A binder at this site has to cover oily and aromatic side chains without stranding the polar groups between them, which give up hydrogen bonds to water when buried. The target is an SGNH hydrolase-type esterase domain-containing protein from flowering plants, and the binder is a nanobody, numbered sequentially along its chain. Every structure and outcome here is a computer prediction, and none comes from an experiment.

Target: MVGPGRPQIVLFGSSIVQYSFSDGGWGATLANIYSRTADVILRGYAGWNSRSALRVLNQVFPKDAVIQPSLVIVYFGGNDSVPPHPSGQGPHVPLSEFTENMRKIGEHLLSLSDKTRVIFLTPPPMNERQIQLVFGDAMKGRSNELCRPYAEALLSLCREINVKGIDLWSAIQQQDDWLNTCFTDGIHFTAKASEIVVKEILKVLREADWKPSLHRKSLPVEFPFDSGLPNSPRHSDLELSRNKKLEPRL

Starting nanobody: QVQLQESGGGLVQAGGSLRLSCAASGSLFNVLMMGWYRQAPGKEREFVAGIFFGGMISYADSVKGRFTISRDNAKNTVYLQMNSLKPEDTAVYYCAVRKFTVTKTSSGPTGGIDYWGQGTQVTVSS

A model of the two together, with the target as the first chain:
Amino acid sequence: MVGPGRPQIVLFGSSIVQYSFSDGGWGATLANIYSRTADVILRGYAGWNSRSALRVLNQVFPKDAVIQPSLVIVYFGGNDSVPPHPSGQGPHVPLSEFTENMRKIGEHLLSLSDKTRVIFLTPPPMNERQIQLVFGDAMKGRSNELCRPYAEALLSLCREINVKGIDLWSAIQQQDDWLNTCFTDGIHFTAKASEIVVKEILKVLREADWKPSLHRKSLPVEFPFDSGLPNSPRHSDLELSRNKKLEPRL
Amino acid sequence: QVQLQESGGGLVQAGGSLRLSCAASGSLFNVLMMGWYRQAPGKEREFVAGIFFGGMISYADSVKGRFTISRDNAKNTVYLQMNSLKPEDTAVYYCAVRKFTVTKTSSGPTGGIDYWGQGTQVTVSS
């Protein structure tokens, strides 16, 4: 572990999370925004569903870790909503199981520490025609009709377990011409859609009444002598930087 | 930045089998698809089989049931097992990689391919 510790913001999810660190992606943009105040950690697993996530949850987020995350942003659900294949293969998870899996994930994450916060992202909408043209049979059966209930169930779950939910389903559809501007392949985000995701996340971080705050402007830089004044380092601040546990060590 | 090296092509009698390999190296992050295309003389390059992100597999209708695509992640190698070969399978077979980027928008199977191999000839004699 590098030190000194900063708040950890973990991005946990499927391909939309895994690819978010692409140039102009929403995870990379968050890492840039928090570049002096938090560590943004990528845990994206393309193709995974809530069942896969639950299976490894204790390994990715062990309860006995010395440093616990300050925030976990979670995305699963798009893959879960794909209809069952007759062979039993594929990523389908029934809606009731998906909801219970996400409950277990949320409850586990909240139990990691009293300062760990959780945001769930709903499944976004998709461009079904583009999916067919780009992926053919590999992604057959994905539809907005089948996916919408998963987004709705997740929002209801967030209210029930007191986790912040971001309704990407609605937010993306509010953009003019979103079908043609928000997807690179019908599933994964363009820069335009990535900006929406960042905006929604930053809104939650700004408006949450969390103590301590995770708003970027409320977080200190990790070295007291580096208060944003590039020509005024103070060595006495280094001598006073003892571990009073004012913040969780990352 | 990605290099693709096909191997395993050759001449085979109708009904025979061949196994193609594609060894990939270089910047193999953000890969959405690795797979195979083919081009017969005088024809356009067409999709044969692909492994997409998350392990999802697709085949062209003309090869379903006869061809099997697989991947060895440790070797970054994709294989195409071709059984029950027909003279109409005669073509140059190309390995292909599609990567994700936020600026690329695609609406077709060949328009989004970022890297192609050099090709390997498959000839099926009657």

The nanobody's three binding loops share the interface. CDR1 meets the target's Tyr19 and Ser22, CDR2 covers a patch around its Phe135 and Met139, and CDR3 lies along its loop from Thr184 to Thr190. Each design is made from, and compared with, the best design so far.

## Design 1: position 53

What does a hydroxyl on this CDR2 ring do? F53Y is predicted to boost binding. Like the phenylalanine, Tyr53 sits against the target's Ser15, Ala46, Phe135, Met139 and His188, but it trades contact with Tyr19 for Gly47. Elsewhere, the binder's Arg98 gains a hydrogen bond to the backbone of target Thr184, while binder Ser106 loses one to target Gln130. The new hydroxyl has no evident partner, so the source of the gain is unclear. F53Y is carried forward.

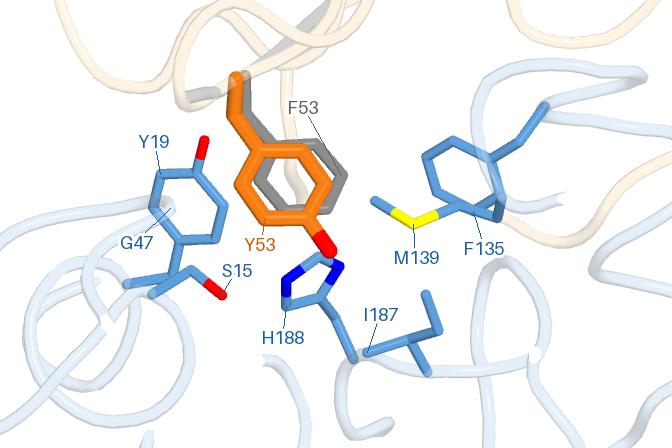
F53Y near target Ser15, Tyr19, Gly47, Phe135, Met139 and His188, with the old side chain gray, the new one orange and target residues blue. Dashes in these pictures mark polar contacts in a single prediction; only those that persist from model to model count as bonds in the text.

## Design 2: position 106

How does isoleucine compare with serine in CDR3? The prediction is that S106I boosts binding. Ile106 keeps the serine's backbone pairing with target Thr184, restores the backbone hydrogen bond to target Gln130 and adds contact with target Val134, although the bond from binder Arg98 disappears. Covering a nonpolar valine with a branched hydrocarbon probably accounts for the gain. This becomes the best design so far.

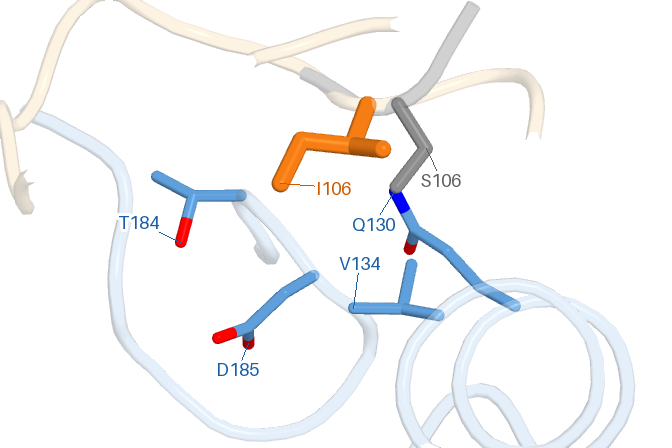
S106I with target Gln130, Val134, Thr184 and Asp185.

## Design 3: position 100

Can histidine stand in for phenylalanine? F100H is predicted to diminish binding sharply. In CDR3, Phe100 rests against the target's Tyr19, Ser22, Thr184 and His188, whereas His100 reaches only Tyr19 and His188. The binder's Asn30 and Val31 also lose their hydrogen bonds to target Ser22 and Tyr19. A smaller, more polar ring seems to fill this space poorly and unsettle CDR1.

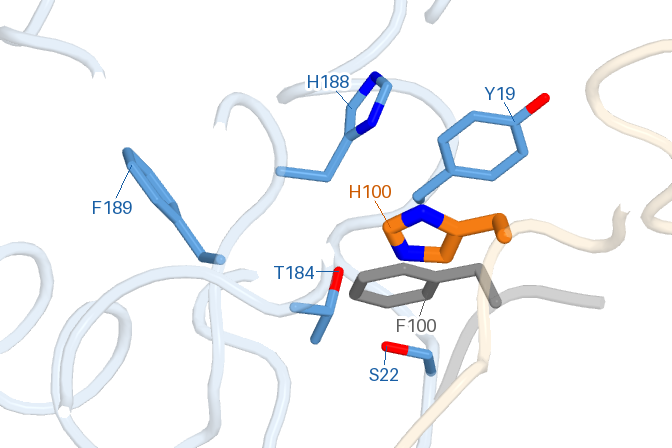
F100H with target Tyr19, Ser22, Thr184, His188 and Phe189.

## Design 4: position 109

What happens when a CDR3 proline becomes glutamine? P109Q brings a large predicted drop in binding. Pro109 only grazes target Leu133, and Gln109 makes no lasting contact. Other contacts shift: binder Leu32 moves from target Tyr19 to Phe135, and binder Phe100 leaves target Thr184. Proline restricts the backbone, so it may be holding the loop in a useful shape.

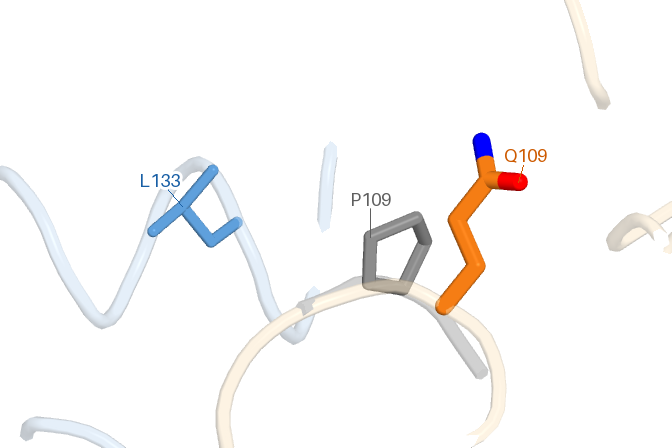
P109Q beside target Leu133.

## Design 5: position 104

Does this CDR3 lysine need its side chain? K104G is predicted to diminish binding. Lysine and glycine alike only brush target Thr184, so direct contacts do not explain the loss. However, binder Asn30 loses its hydrogen bond to target Ser22, and binder Phe100 slips off Thr184. Glycine may leave the loop too flexible.

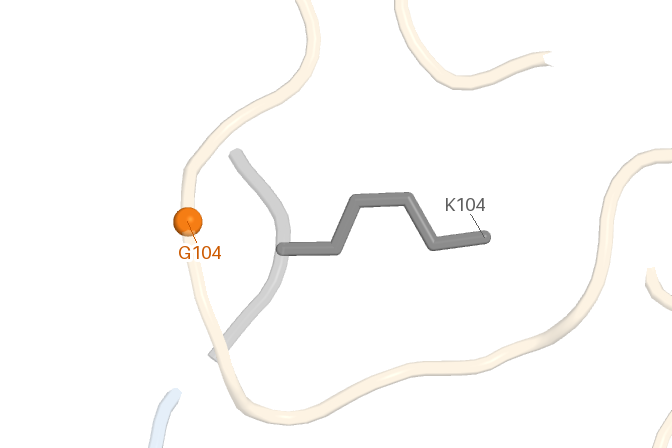
K104G, with no target residue close enough to be drawn.

## Design 6: position 102

How does an amide fare in place of valine? Predicted binding diminishes with V102N. The CDR3 valine nestles against the target's Gly24, Thr190 and Ala191 and pairs with the Ala191 backbone. Asn102 keeps that pairing and adds a hydrogen bond to the backbone of target Asp23, but gives up the packing, while CDR1 contacts rearrange. The new polar bond apparently cannot repay the loss of a snug nonpolar fit.

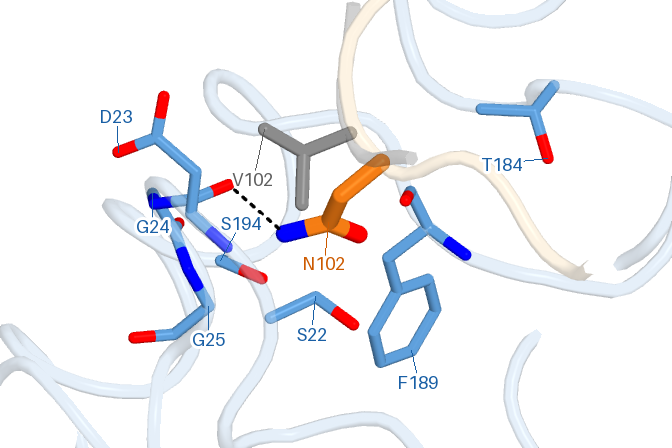
V102N with target Ser22, Asp23, Gly24, Gly25 and Phe189.

## Design 7: position 106

Is the backbone alone enough here? I106G is predicted to diminish binding greatly. Ile106 touches target Val134 and uses its backbone to bond with target Gln130 and Thr184. The glycine variant cannot be placed reliably on the target, so its contacts are unknown. Losing both bulk and stiffness plausibly undoes this anchor.

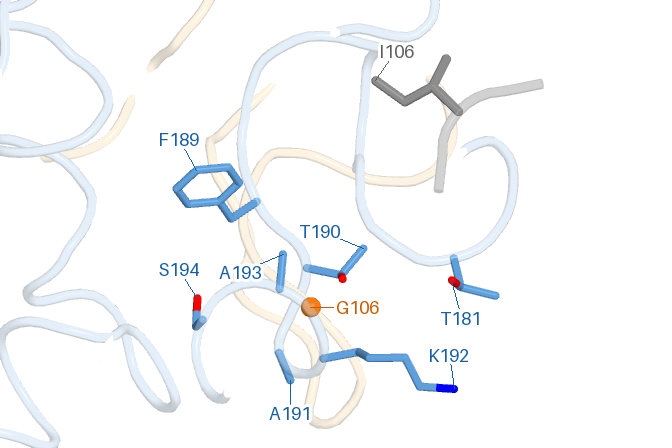
I106G laid onto the earlier design's pose, with target Thr181, Phe189, Thr190, Ala191 and Ser194.

## Design 8: position 101

What does a positive charge do at this point in CDR3? T101K leaves predicted binding essentially unchanged. Both threonine and lysine only skim target Thr184, and the other contacts hold. The side chain probably faces mostly water, where a charge is easily accommodated. The best design so far keeps Thr101.

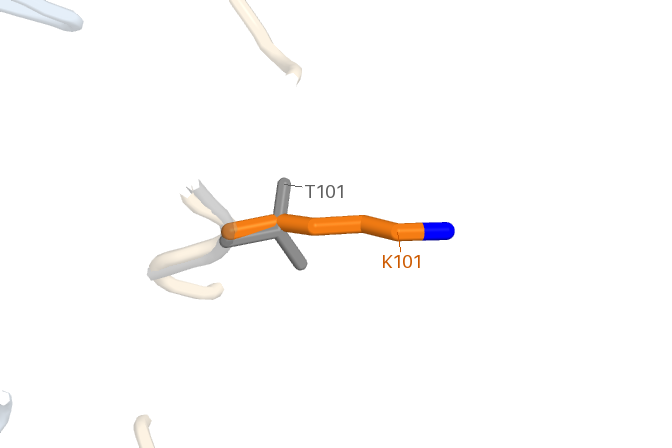
T101K, with no target residue near enough to be shown.

## Design 9: position 53

What if the tyrosine reverts, now that Ile106 is present? Y53F is predicted to make little difference to binding. Phe53 loses target Gly47 but retains the tyrosine's other neighbors. Despite the gain in design 1, the hydroxyl appears dispensable in this setting, which suggests that the ring does most of the work. Tyr53 stays.

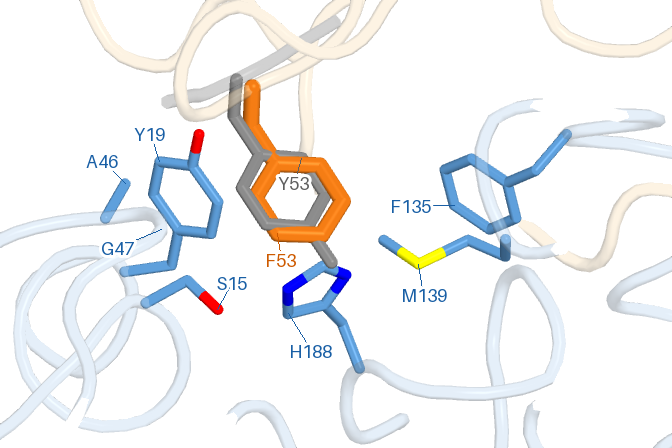
Y53F with target Ser15, Ala46, Gly47, Phe135, Met139 and His188.

## Design 10: positions 53, 54 and 101

How do Y53K, G54A and T101E act together? They are predicted to diminish binding severely. Of the tyrosine's target contacts, Lys53 retains only Ala46. Next door, Ala54 presses on target Gly47, which the glycine only grazed, and Glu101 remains at the margin near target Thr184. Replacing a well-enclosed ring with a charged chain is the likeliest cause, but the mutations are not tested separately.

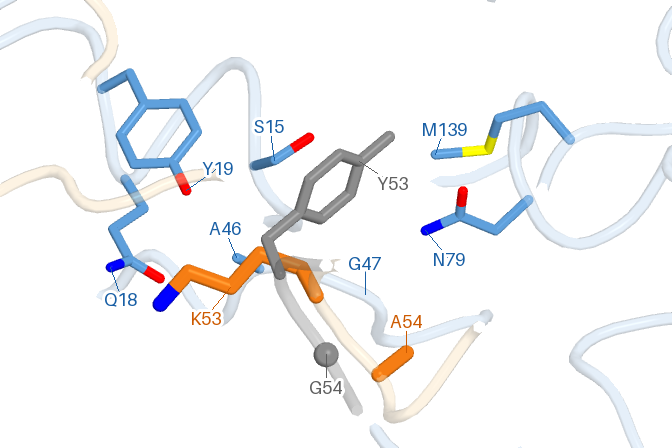
Y53K and G54A with target Ser15, Tyr19, Ala46, Gly47 and Met139.

## Design 11: position 31

What does extra bulk do in CDR1? With V31W, predicted binding stays about level. Valine and tryptophan both hydrogen bond to target Tyr19 through their backbone, and the large ring finds nothing to rest on, which may explain the indifference. Binder Phe52 picks up contact with target Val134, without evident benefit. Val31 is retained.

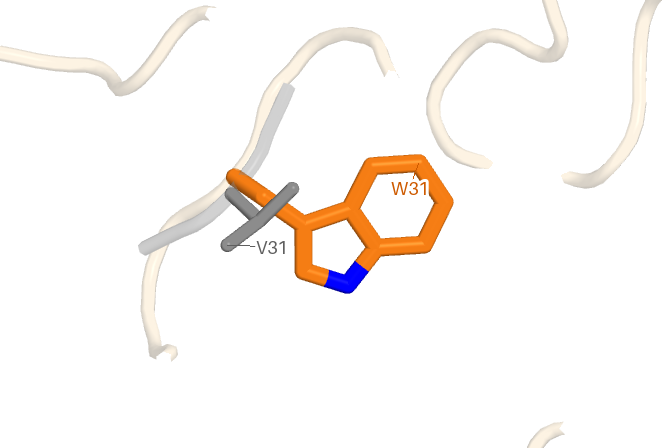
V31W, with no target residue within drawing range.

## Design 12: positions 56, 100 and 107

What comes of combining M56L, F100L and S107W? The set is predicted to diminish binding markedly. Leu56 touches target Met139 as methionine did, and Trp107 lies against target Gln130, where serine only brushed Leu133. Leu100 loses target Ser22 and Thr184, and binder Asn30 loses its bond to Ser22. The resemblance to F100H points toward position 100, though the other mutations may contribute.

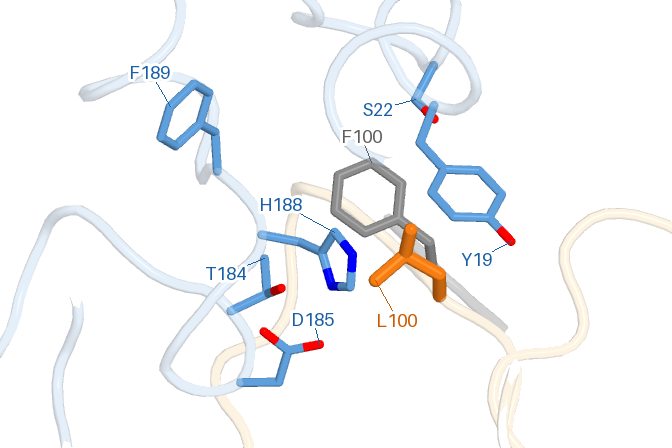
F100L with target Tyr19, Ser22, Thr184, His188 and Phe189.

## Design 13: positions 31, 32 and 102

How does the interface respond to V31I, L32V and V102G? Predicted binding diminishes steeply. Ile31 lacks the backbone bond to target Tyr19, and the shorter Val32 hardly reaches that ring. Gly102 loses both the valine's packing and its pairing with target Ala191. Binder Thr103 finds target Asp23 and Thr190, apparently too little to compensate. With CDR1 and CDR3 both disturbed, no single mutation can be blamed.

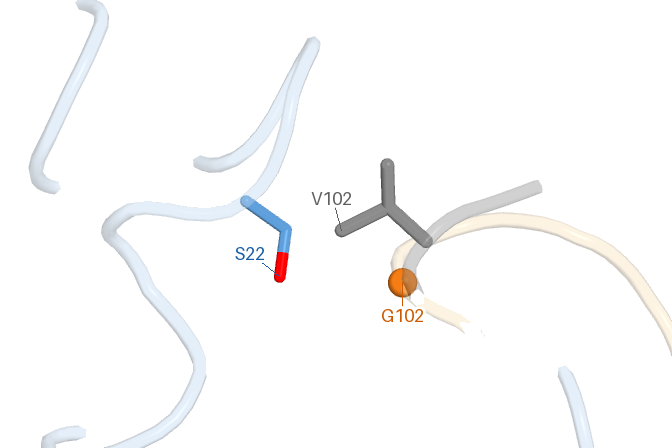
V102G near target Ser22, with the old binder laid onto the new pose.

## Design 14: positions 30, 53 and 102

What follows from changing every loop with N30Y, Y53R and V102I? A major loss of binding is predicted. The original residues bond to target Ser22, cover target Phe135 and Met139, and fit against target Thr190, respectively. The variant has no dependable pose, so contacts cannot explain the result. A lost hydrogen bond, a buried charge or crowding could each play a part.

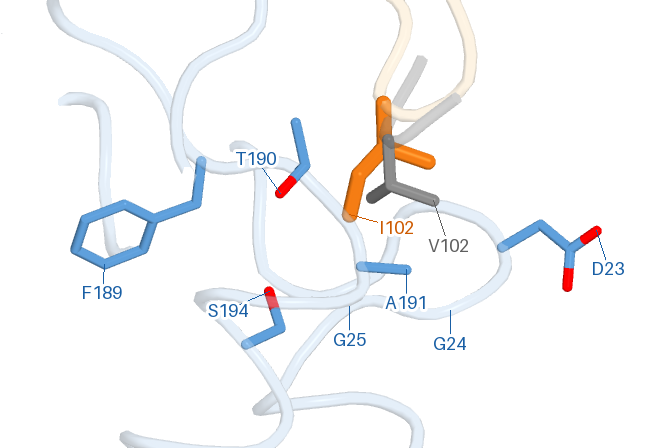
V102I with target Asp23, Gly24, Phe189, Thr190 and Ala191.

## Design 15: positions 52, 100 and 101

What is the effect of F52Y, F100Y and T101S? Together they are predicted to boost binding. Tyr52 stays on target Phe135 and Ala138 and adds a hydrogen bond to the backbone of target Val134. Tyr100 keeps target Tyr19, Ser22 and His188, exchanges Thr184 for Phe189, and hydrogen bonds to the Phe189 backbone. Ser101, like threonine, hardly meets the target. Rings that keep their packing while gaining polar partners offer a plausible explanation, although no mutation is isolated. All three are kept.

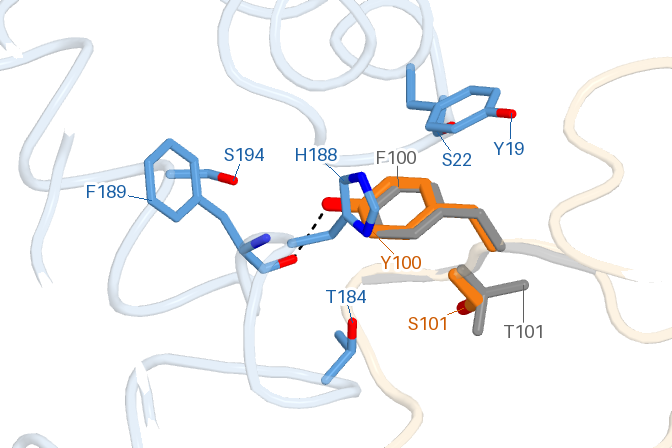
F100Y and T101S with target Tyr19, Ser22, Thr184, His188 and Phe189.

## What this target wants

Design 15 is the best overall. It carries F52Y, F53Y, F100Y, T101S and S106I, has a confidently modelled interface, and is predicted to bind far better than the starting nanobody.

Final nanobody: QVQLQESGGGLVQAGGSLRLSCAASGSLFNVLMMGWYRQAPGKEREFVAGIYYGGMISYADSVKGRFTISRDNAKNTVYLQMNSLKPEDTAVYYCAVRKYSVTKTISGPTGGIDYWGQGTQVTVSS

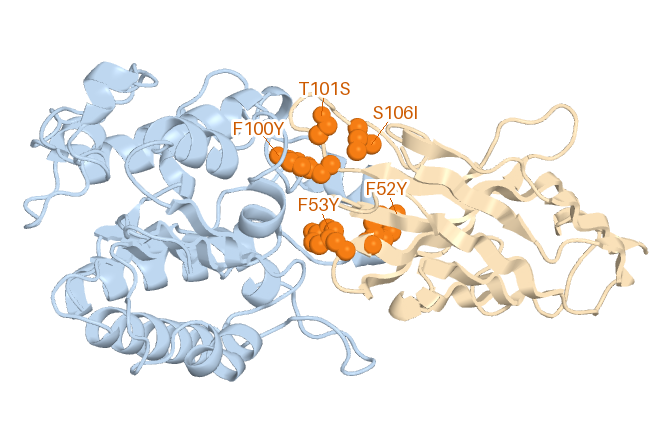
The final complex, with the target pale blue, the binder pale orange and side chains that differ from the start as orange spheres.

The predictions favor aromatic rings at binder positions 52, 53 and 100. Tyrosine or phenylalanine serves at 53, while tyrosines at 52 and 100, introduced together, reach the target's backbone. They also favor branched nonpolar residues where CDR3 pairs with that backbone: valine at 102 against target Thr190 and Ala191, and isoleucine at 106 against target Val134.

In support, the best model retains the CDR1 contacts with target Tyr19 and Ser22, and a salt bridge from framework Lys64 to target Asp137. Binder positions 31 and 101 look tolerant, though tryptophan and lysine there, respectively, bring no predicted gain.

The predictions disfavor histidine at 100, asparagine at 102, glycine at 104 or 106, and glutamine in place of Pro109. Charge at 53 and leucine at 100 look unfavorable too, although they appear only alongside other mutations. Overall, the models favor adding hydrogen bonds where the nonpolar packing and the shape of CDR3 are preserved.